Student: How does a binder grip a surface where greasy side chains sit beside acidic ones? The first favor burial, while the second resist losing their water unless they gain polar partners. That is the problem at this site on the sugar phosphatase YfbT from Microbacterium.

The target sequence is MPKLSHVRSGDSWEFRQAGLLFDCDGVLVDSVLAAAPAWDAWARRHAPSFDFLRDAPHGKRPSEVVGGLVGREAAEEATAELIALEIEAAVHTREIVGASRLVGALPRDLWAVVTSSNRAVALARLRSSGVPLPPTLVAAEDVSRGKPEPDPYVLGAYLLARSAEDCIVFEDSVPGIRSARAAGAGFVVGVGPGSAAGDPDLVVPDLGCVRWRAGALVVEATGAPG

The starting binder, a nanobody, is DVQLVESGGGLVQAGGSLRVSCAASGRTFSIKNMGWFRQAPGKEREFVAAIIWAIGITYYADSVKGRFTISRDSAKNTVYLQMNSLKPEDTAVYYCAASTEVLQGEQLTAGKFDYWGQGTQVTVSS

Here is the predicted structure of the unmutated complex.
């Protein structure tokens, strides 16, 4: 197999023959307006000192976060309540700039979504934001070990008939970037300025600078630091 | 055109350990998942553990997490189930199963597996 290749010309990166693995929240959808009120309502009953914007480790599965807050014995029921609230709140989800244009242009066998969200929540958020549903989805339920373990990205790559070293991962969170690295991802694009903390190969503000053209993924990192 | 042969079953005292194995032969290149199910008398066959063959990702039933470990030896086309801290309720016929499709999470049900072994008896005495 040829190794993942790219051409760099100044602020432009071009990749051919790479599989594309996208995180969902913070990468394809902006779910903060949906997630914050759901978790806030949940926390009033189950963890009153928890504040989503301050405390939620992005990129981890809800069951793991909940388990740390309420203890293992209560975690299953408390997680089910949170999931129901997240589905209801999904109507507030918005697209990340450029997401629909990018993934709508991709060949179906080239890309997957790899998310720590439960499947139903991820689908509700994608539908509400208008982002095309992925042909392949790895959700919280699909792995025994979630991010930062390599399992989600190893599985995502495998479902695209690739190894992770032949894939580009788009991530916004430290656990997600660590998961991609542990999986052996060929390249990691951090989405949003907070992704820099995970030390990705490249940081972009959103997907507005990422395009599919003439059989190649093109990243134009023209967003000068602010 | 895939044959699965289990071995390693037997009688063991509660708290003990046992390792069962399943060797695959025939058109093994088509196998995507291998796993273990078990069936106690009067009960339905239930999922125990599975592995995605190519990448080694594993799944376990809640009742066995932390006690059982599934693993593979690709050179021998063999899957193993190491069973520790055995309980009398683990007594069952253990069946090796294989699927030609990648199965993950809640898809790991008996109806999704294409090939089955004859089973091996595991008996845990008190």
């Amino acid at each position: 197999m040829p190794k993942l290749s790219h051409v760099r010309s100044g602020d432009s990166w071009e990749f051919r023959q790479a599989g594309l693995l996208f995180d969902c929240d913070g990468v394809l959808v902006d779910s903060v307006l949906a997630a914050a009120p759901a978790w806030d309502a949940w926390a009033r009953r189950h963890a009153p000192s928890f504040d989503f914007l301050r405390d939620a480790p992005h990129g981890k599965r809800p069951s793991e976060v909940v388990g740390g807050l309420v203890g293992r014995e209560a975690a299953e029921e408390a997680t089910a309540e949170l999931i129901a609230l997240e589905i209801e709140a999904a109507v507030h989800t918005r697209e990340i700039v450029g997401a629909s244009r990018l993934v709508g242009a991709l060949p179906r066998d080239l890309w997957a979504v790899v998310t720590s969200s439960n499947r139903a929540v991820a689908l509700a958020r994608l539908r509400s934001s208008g982002v095309p549903l992925p042909p392949t989805l790895v959700a919280a339920e699909d792995v025994s070990r979630g991010k930062p373990e390599p399992d989600p990205y190893v599985l995502g790559a495998y479902l695209l008939a690739r190894s992770a070293e032949d894939c580009i991962v788009f991530e916004d969170s430290v656990p997600g970037i660590r998961s991609a690295r542990a999986a052996g991802a060929g390249f990691v694009v951090g989405v949003g300025p907070g992704s820099a903390a995970g030390d990705p190969d490249l940081v972009v503000p959103d997907l507005g600078c990422v395009r599919w053209r003439a059989g190649a993924l093109v990243v134009e990192a023209t967003g000068a630091p602010g | 055109d895939v044959q699965l042969v289990e071995s390693g079953g037997g009688l063991v005292q509660a708290g003990g350990s046992l390792r069962v194995s399943c060797a695959a032969s025939g058109r093994t290149f088509s196998i995507k998942n291998m796993g273990w199910f078990r069936q106690a008398p009067g009960k339905e066959r239930e999922f125990v553990a599975a592995i995605i063959w190519a990448i080694g990702i594993t799944y376990y039933a809640d009742s066995v997490k932390g006690r059982f470990t599934i693993s593979r030896d690709s050179a021998k086309n063999t899957v193993y189930l190491q069973m520790n801290s055995l309980k009398p309720e683990d007594t069952a016929v253990y069946y090796c199963a294989a699927s030609t499709e990648v199965l993950q999470g809640e898809q790991l049900t008996a109806g999704k597996f294409d090939y089955w072994g004859q089973g091996t008896q595991v008996t845990v005495s008190s």

Tutor: On the target, Val154, Leu155, Tyr158 and Leu159 form a largely nonpolar helical patch. Nearby are the acids Glu141, Asp142 and Asp151, and the loop residues Val143 and Ser144. The nanobody meets them mainly through CDR2 and CDR3, and its numbering is sequential rather than an antibody scheme. All structures and binding outcomes here are computed, not measured.

Student: The first variant combines I55Y and Q104K. The binder's Ile55, in CDR2, rests on the target's Val154, Leu155 and Tyr158, while Gln104, in CDR3, lies against Asp142. What happens?

Tutor: Predicted affinity decreases sharply, and no reliable pose emerges. Lysine might seem to suit an acidic neighbor, but tyrosine may crowd the patch. The pair doesn't reveal which mutation is responsible.

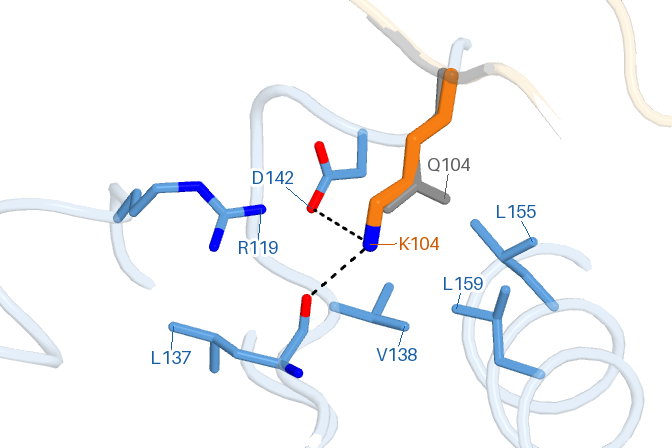
Q104K near the target's Asp142, Leu155 and Leu159, with the old side chain gray, the new one orange and target residues blue. Dashes in these pictures mark polar contacts in a single prediction; the text goes by what most predictions agree on, which may be fewer bonds.

Student: Back on the starting design, what about I52L? Ile52, in CDR2, touches the target's Tyr158.

Tutor: It is predicted to bind more weakly, and its placement is uncertain. Leucine has the same atoms as isoleucine but branches farther from the backbone, so shape probably matters here.

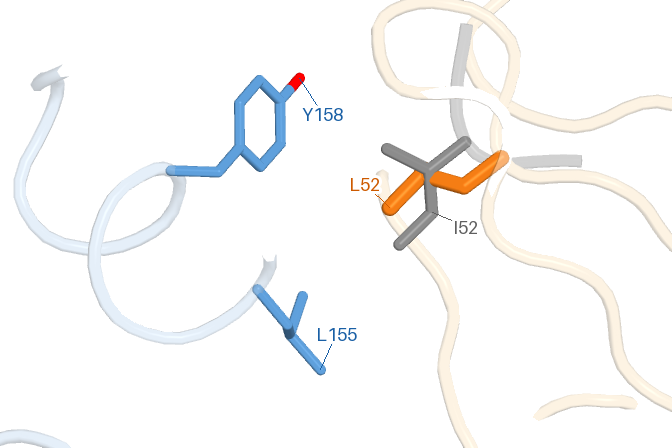
I52L beside the target's Leu155 and Tyr158.

Student: And I52V, at that same contact with Tyr158?

Tutor: That variant is less likely to bind, by the model. Val52 still meets Tyr158, but the binder's Val102 loses its contact with the target's Leu159. Valine keeps the branching and drops a carbon, suggesting that length counts too.

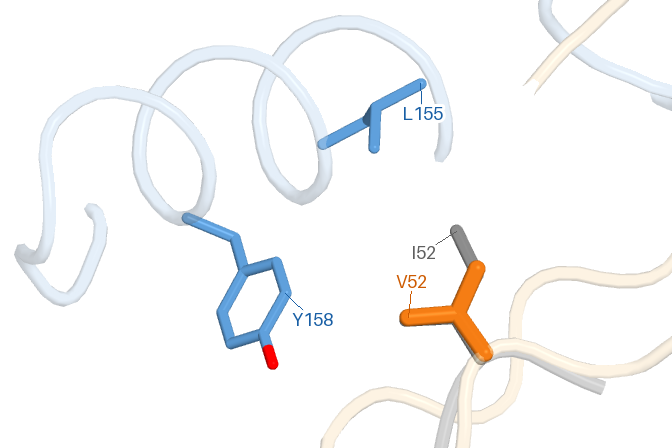
I52V beside the target's Leu155 and Tyr158.

Student: What does I55F do alone, replacing the isoleucine that sits on Val154, Leu155 and Tyr158?

Tutor: It is predicted to be very damaging, with no dependable binding arrangement. Phenylalanine is hydrophobic, but its broad, rigid ring may fit poorly. By analogy, tyrosine here could have been enough to explain the first variant.

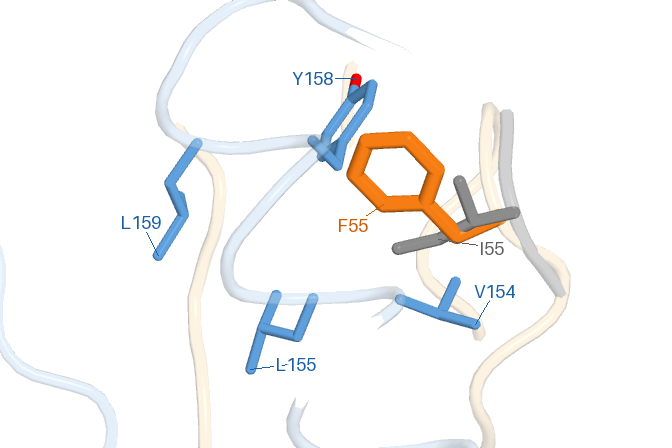
I55F overlaid on the earlier design's pose, with the target's Val154, Leu155, Tyr158 and Leu159.

Student: Next come K32L and I57L together. Lys32, in CDR1, only grazes the target's Tyr158, and Ile57, in CDR2, lies across Asp151, Val154 and Leu155.

Tutor: The variant is much less likely to bind, by the model, which cannot place it with confidence. Removing the lysine's charge or moving the branch at 57 could be responsible; their effects can't be separated.

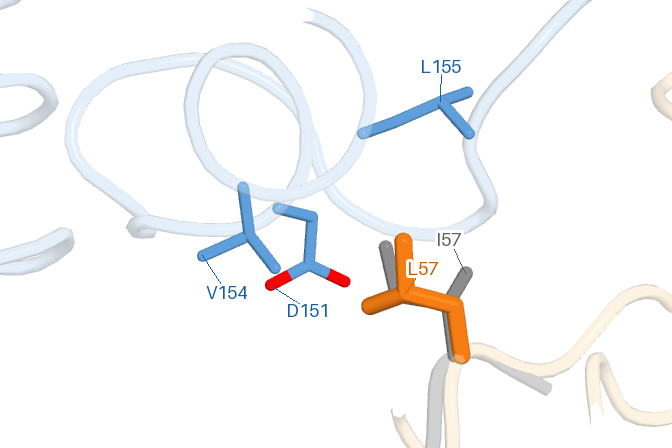
I57L with the target's Asp151, Val154 and Leu155.

Student: What about K32V with I55V? Again, Lys32 skims Tyr158, and Ile55 covers the nonpolar patch.

Tutor: Predicted affinity falls steeply, leaving no trustworthy pose. Valine may be too short to fill the space at 55, though the loss of Lys32 is an equally open explanation.

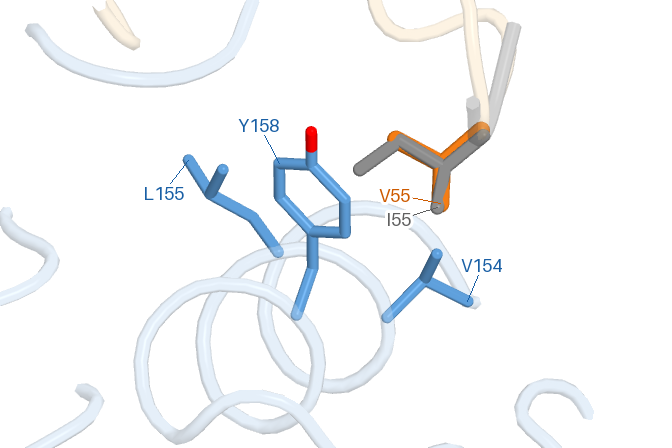
I55V with the target's Val154, Leu155 and Tyr158.

Student: Now take A54E with I57M, both in CDR2. Ala54 touches the target's Tyr158, and Ile57 contacts Asp151, Val154 and Leu155.

Tutor: This variant is predicted to bind more tightly and becomes the best design so far. Glu54 lies against Tyr158 and adds a hydrogen bond to it, while Met57 keeps all of isoleucine's partners. A carboxylate is a good acceptor for a tyrosine hydroxyl, and flexible methionine may settle more easily onto the helix. Either could contribute, and both carry forward.

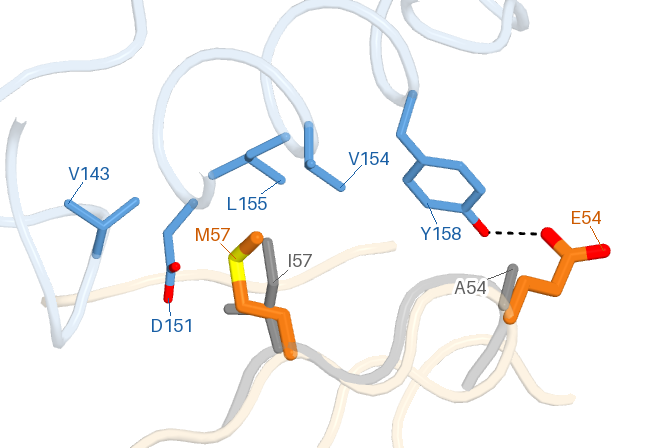
A54E and I57M with the target's Val143, Asp151, Val154, Leu155 and Tyr158.

Student: On that background, how do K32Y, I52V and M57Y fare? Lys32 brushes Tyr158, Ile52 rests against it, and Met57 spans Asp151, Val154 and Leu155.

Tutor: They are predicted to bind far more weakly, with no convincing pose. I52V was already unfavorable alone, and the two new rings may add crowding, but their shares are unknown.

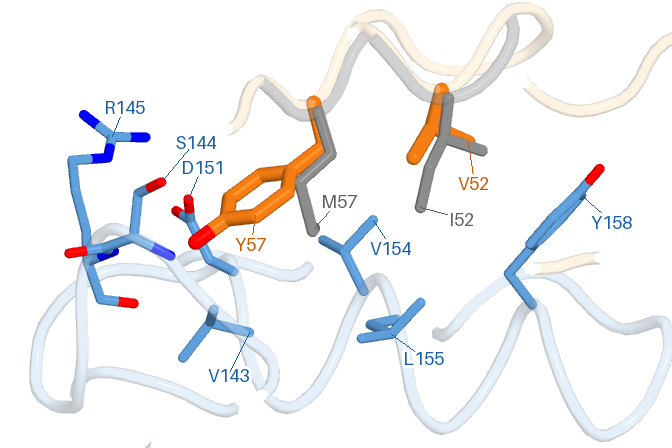
M57Y and I52V overlaid on the earlier design's pose, with target residues including Asp151, Val154, Leu155 and Tyr158.

Student: What about Y59F with G105S? The binder's Tyr59, in CDR2, hydrogen-bonds to the backbone of the target's Asp142 and leans on Asp142 and Val143. Gly105, in CDR3, hardly reaches Glu141 and Asp142.

Tutor: Predicted affinity decreases. Phe59, lacking the hydroxyl, loses the hydrogen bond and makes only faint contact with Asp142. Ser105 gains hydrogen bonds to Asp142 and the Glu141 backbone, and the binder's Gln104 gains one to Asp142 while leaving Leu155, which it touches in the best design so far. The new bonds apparently don't repay what is lost, perhaps chiefly the tyrosine's anchoring.

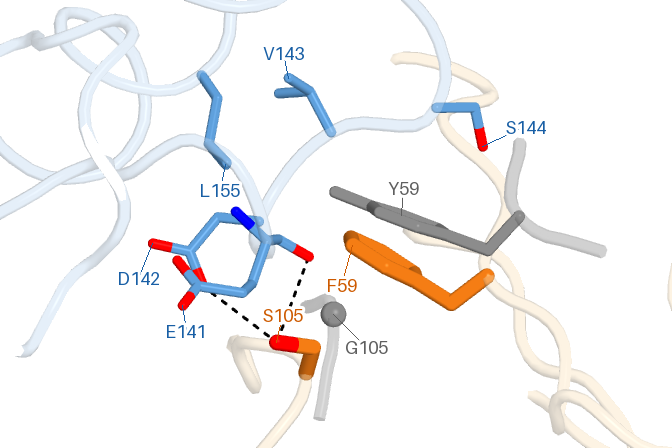
Y59F and G105S with the target's Glu141, Asp142, Val143, Ser144 and Leu155.

Student: And E54L alone? Glu54 both touches the target's Tyr158 and hydrogen-bonds to it.

Tutor: That is predicted to be strongly damaging. Leu54 keeps the contact but cannot form the bond. This suggests that glutamate's polar end matters, though leucine's branched bulk may also fit badly.

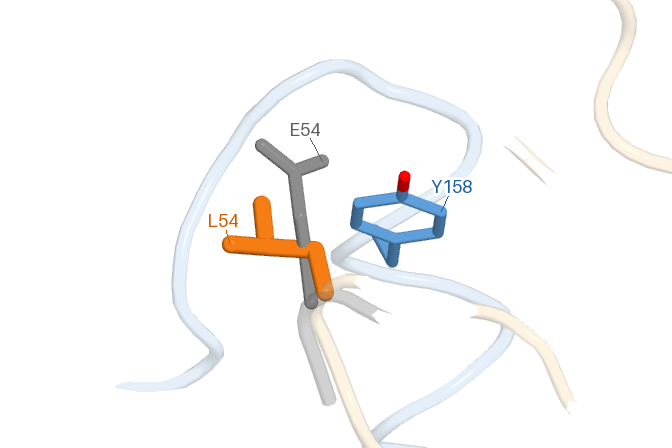
E54L beside the target's Tyr158.

Student: The next variant has T58V, Q107D and K112R. Thr58, in CDR2, uses its backbone to hydrogen-bond to the target's Ser144. Gln107 and Lys112, in CDR3, have no lasting contact with the target.

Tutor: It is more likely to bind, by the model, so all three mutations join the best design so far. Val58 keeps the backbone bond, which needs no side-chain hydroxyl, and Asp107 and Arg112 still make no stable contact. The contacts don't explain the gain.

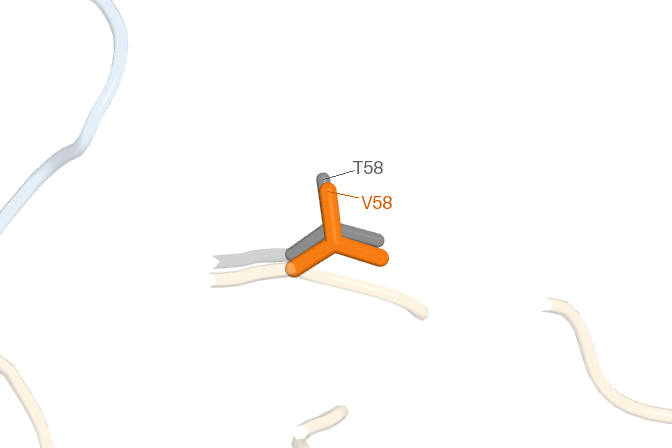
T58V, with no target residue near enough to be drawn.

Student: What does V102Y do? Val102, in CDR3, nestles against the target's Tyr158 and Leu159.

Tutor: Predicted affinity drops a long way. Tyr102 still touches Tyr158 but loses Leu159. A compact side chain seems able to meet both, whereas the larger ring may not fit that corner.

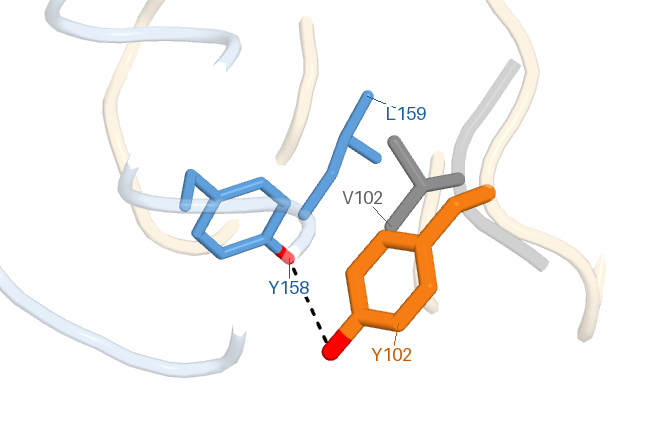
V102Y with the target's Tyr158 and Leu159.

Student: And Q104T? In the best design so far, Gln104 lies against the target's Asp142 and Leu155.

Tutor: It is predicted to be advantageous and carries forward. Thr104 gives up Leu155 but stays against Asp142 and hydrogen-bonds to it. The binder's Glu106 also no longer sits close to the target's Glu141. A short hydroxyl donor and less repulsion between acids could both help.

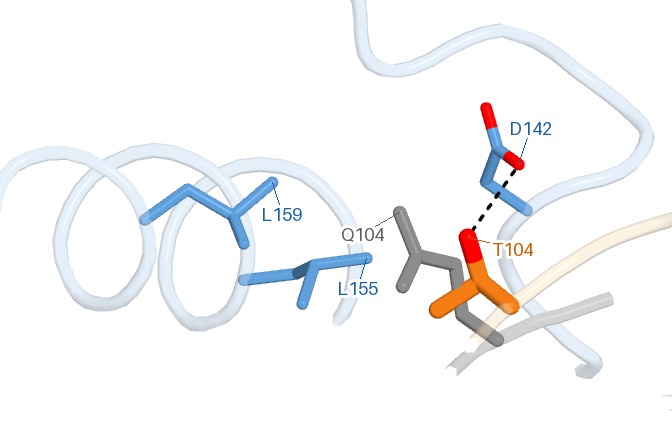
Q104T with the target's Asp142, Leu155 and Leu159.

Student: How about I55L with M57A? Ile55 now contacts Val154 and Tyr158, and Met57 still covers Asp151, Val154 and Leu155.

Tutor: The pair is predicted to bind much more weakly, and the model finds no secure pose. Alanine removes most of methionine's surface, and leucine reshapes the neighboring contact. Either may loosen the hold on the helix.

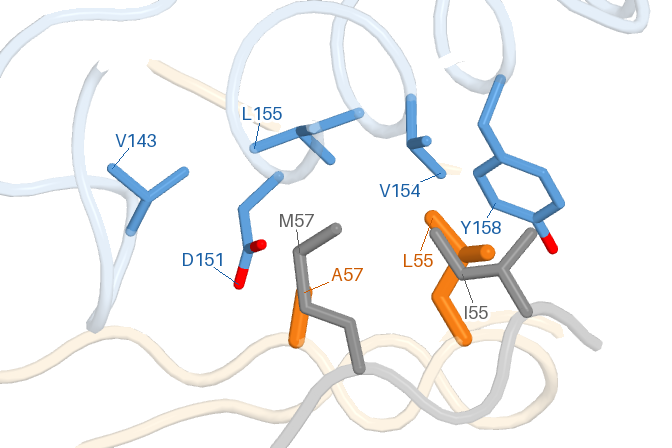
I55L and M57A with the target's Val143, Asp151, Val154, Leu155 and Tyr158.

Student: What about A110V? Ala110, in CDR3, has no persistent contact with the target.

Tutor: It is predicted to be tolerated, with affinity about unchanged. Val110 makes no persistent contact either, so the added bulk probably has little to act on. The best design so far keeps alanine.

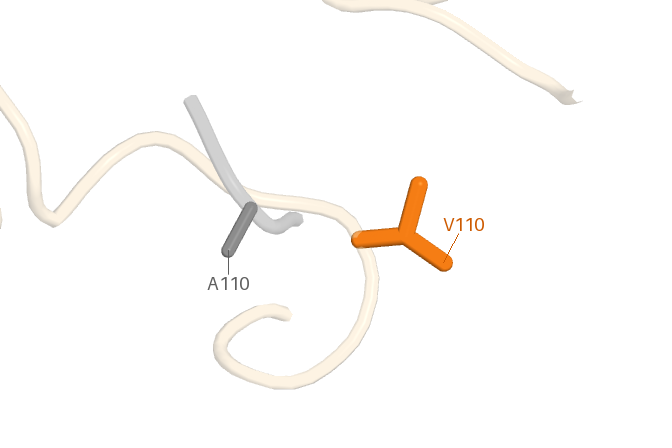
A110V, with the old binder overlaid on the new pose and no target residue near enough to be drawn.

Student: Now consider E54A, M57T and T104Q. Glu54 hydrogen-bonds to the target's Tyr158, Thr104 does so to Asp142, and Met57 lies over Asp151, Val154 and Leu155.

Tutor: This variant is far less likely to bind, by the model, and has no well-defined pose. Two mutations restore starting residues, removing the side chains that made those bonds, while the third puts a short, polar residue on a mostly nonpolar surface. All three plausibly contribute.

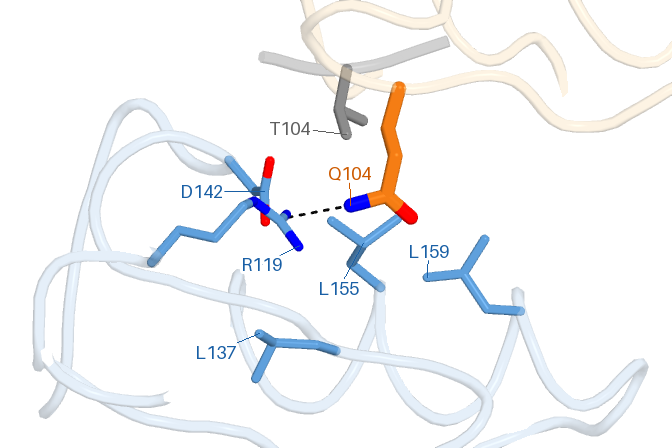
T104Q with target residues including Asp142, Leu155 and Leu159.

Student: And I55G, at the contact with Val154 and Tyr158?

Tutor: Predicted affinity decreases greatly, and no credible pose is found. Glycine removes the side chain and makes the backbone more flexible. Taken with the phenylalanine result, this suggests that the position needs filling, and with a particular shape.

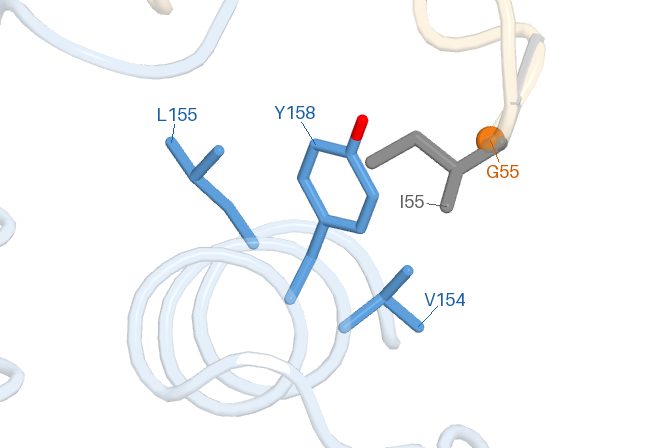
I55G overlaid on the earlier design's pose, with the target's Val154, Leu155 and Tyr158.

Student: Which design comes out best overall?

Tutor: The one carrying A54E, I57M, T58V, Q104T, Q107D and K112R. It is predicted to bind far more tightly than the starting nanobody, and its modelled interface is confident.

Its sequence is DVQLVESGGGLVQAGGSLRVSCAASGRTFSIKNMGWFRQAPGKEREFVAAIIWEIGMVYYADSVKGRFTISRDSAKNTVYLQMNSLKPEDTAVYYCAASTEVLTGEDLTAGRFDYWGQGTQVTVSS

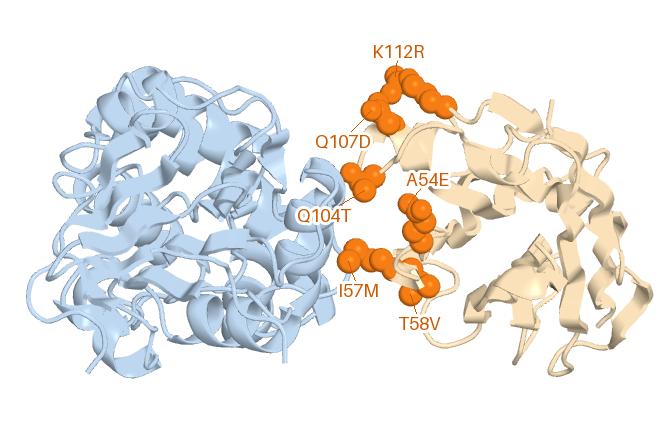
The whole final complex, with the target pale blue, the binder pale orange and side chains that differ from the start as orange spheres.

Student: So what does this target want from a binder?

Tutor: The predictions favor closely fitted, nonaromatic hydrophobic side chains on the helical patch. On the binder, that means Ile52 against Tyr158, Ile55 against Val154 and Tyr158, Val102 against Tyr158 and Leu159, and Met57 across Asp151, Val154 and Leu155, although methionine's benefit is never isolated.

Around that core, they favor well-placed polar partners: Glu54 bonding to the target's Tyr158, the Tyr59 hydroxyl to the backbone of Asp142, and the short Thr104 to Asp142 as well.

They argue against rings at binder positions 55 and 102, emptying 55, trading Ile52 for leucine or valine, and putting leucine at 54. Keeping the binder's acids away from the target's Glu141 may help. Every variant replacing Lys32 is predicted to fare badly, but always alongside other mutations, so its role remains open. Above all, the predictions favor fit over simply adding hydrophobic bulk or hydrogen bonds.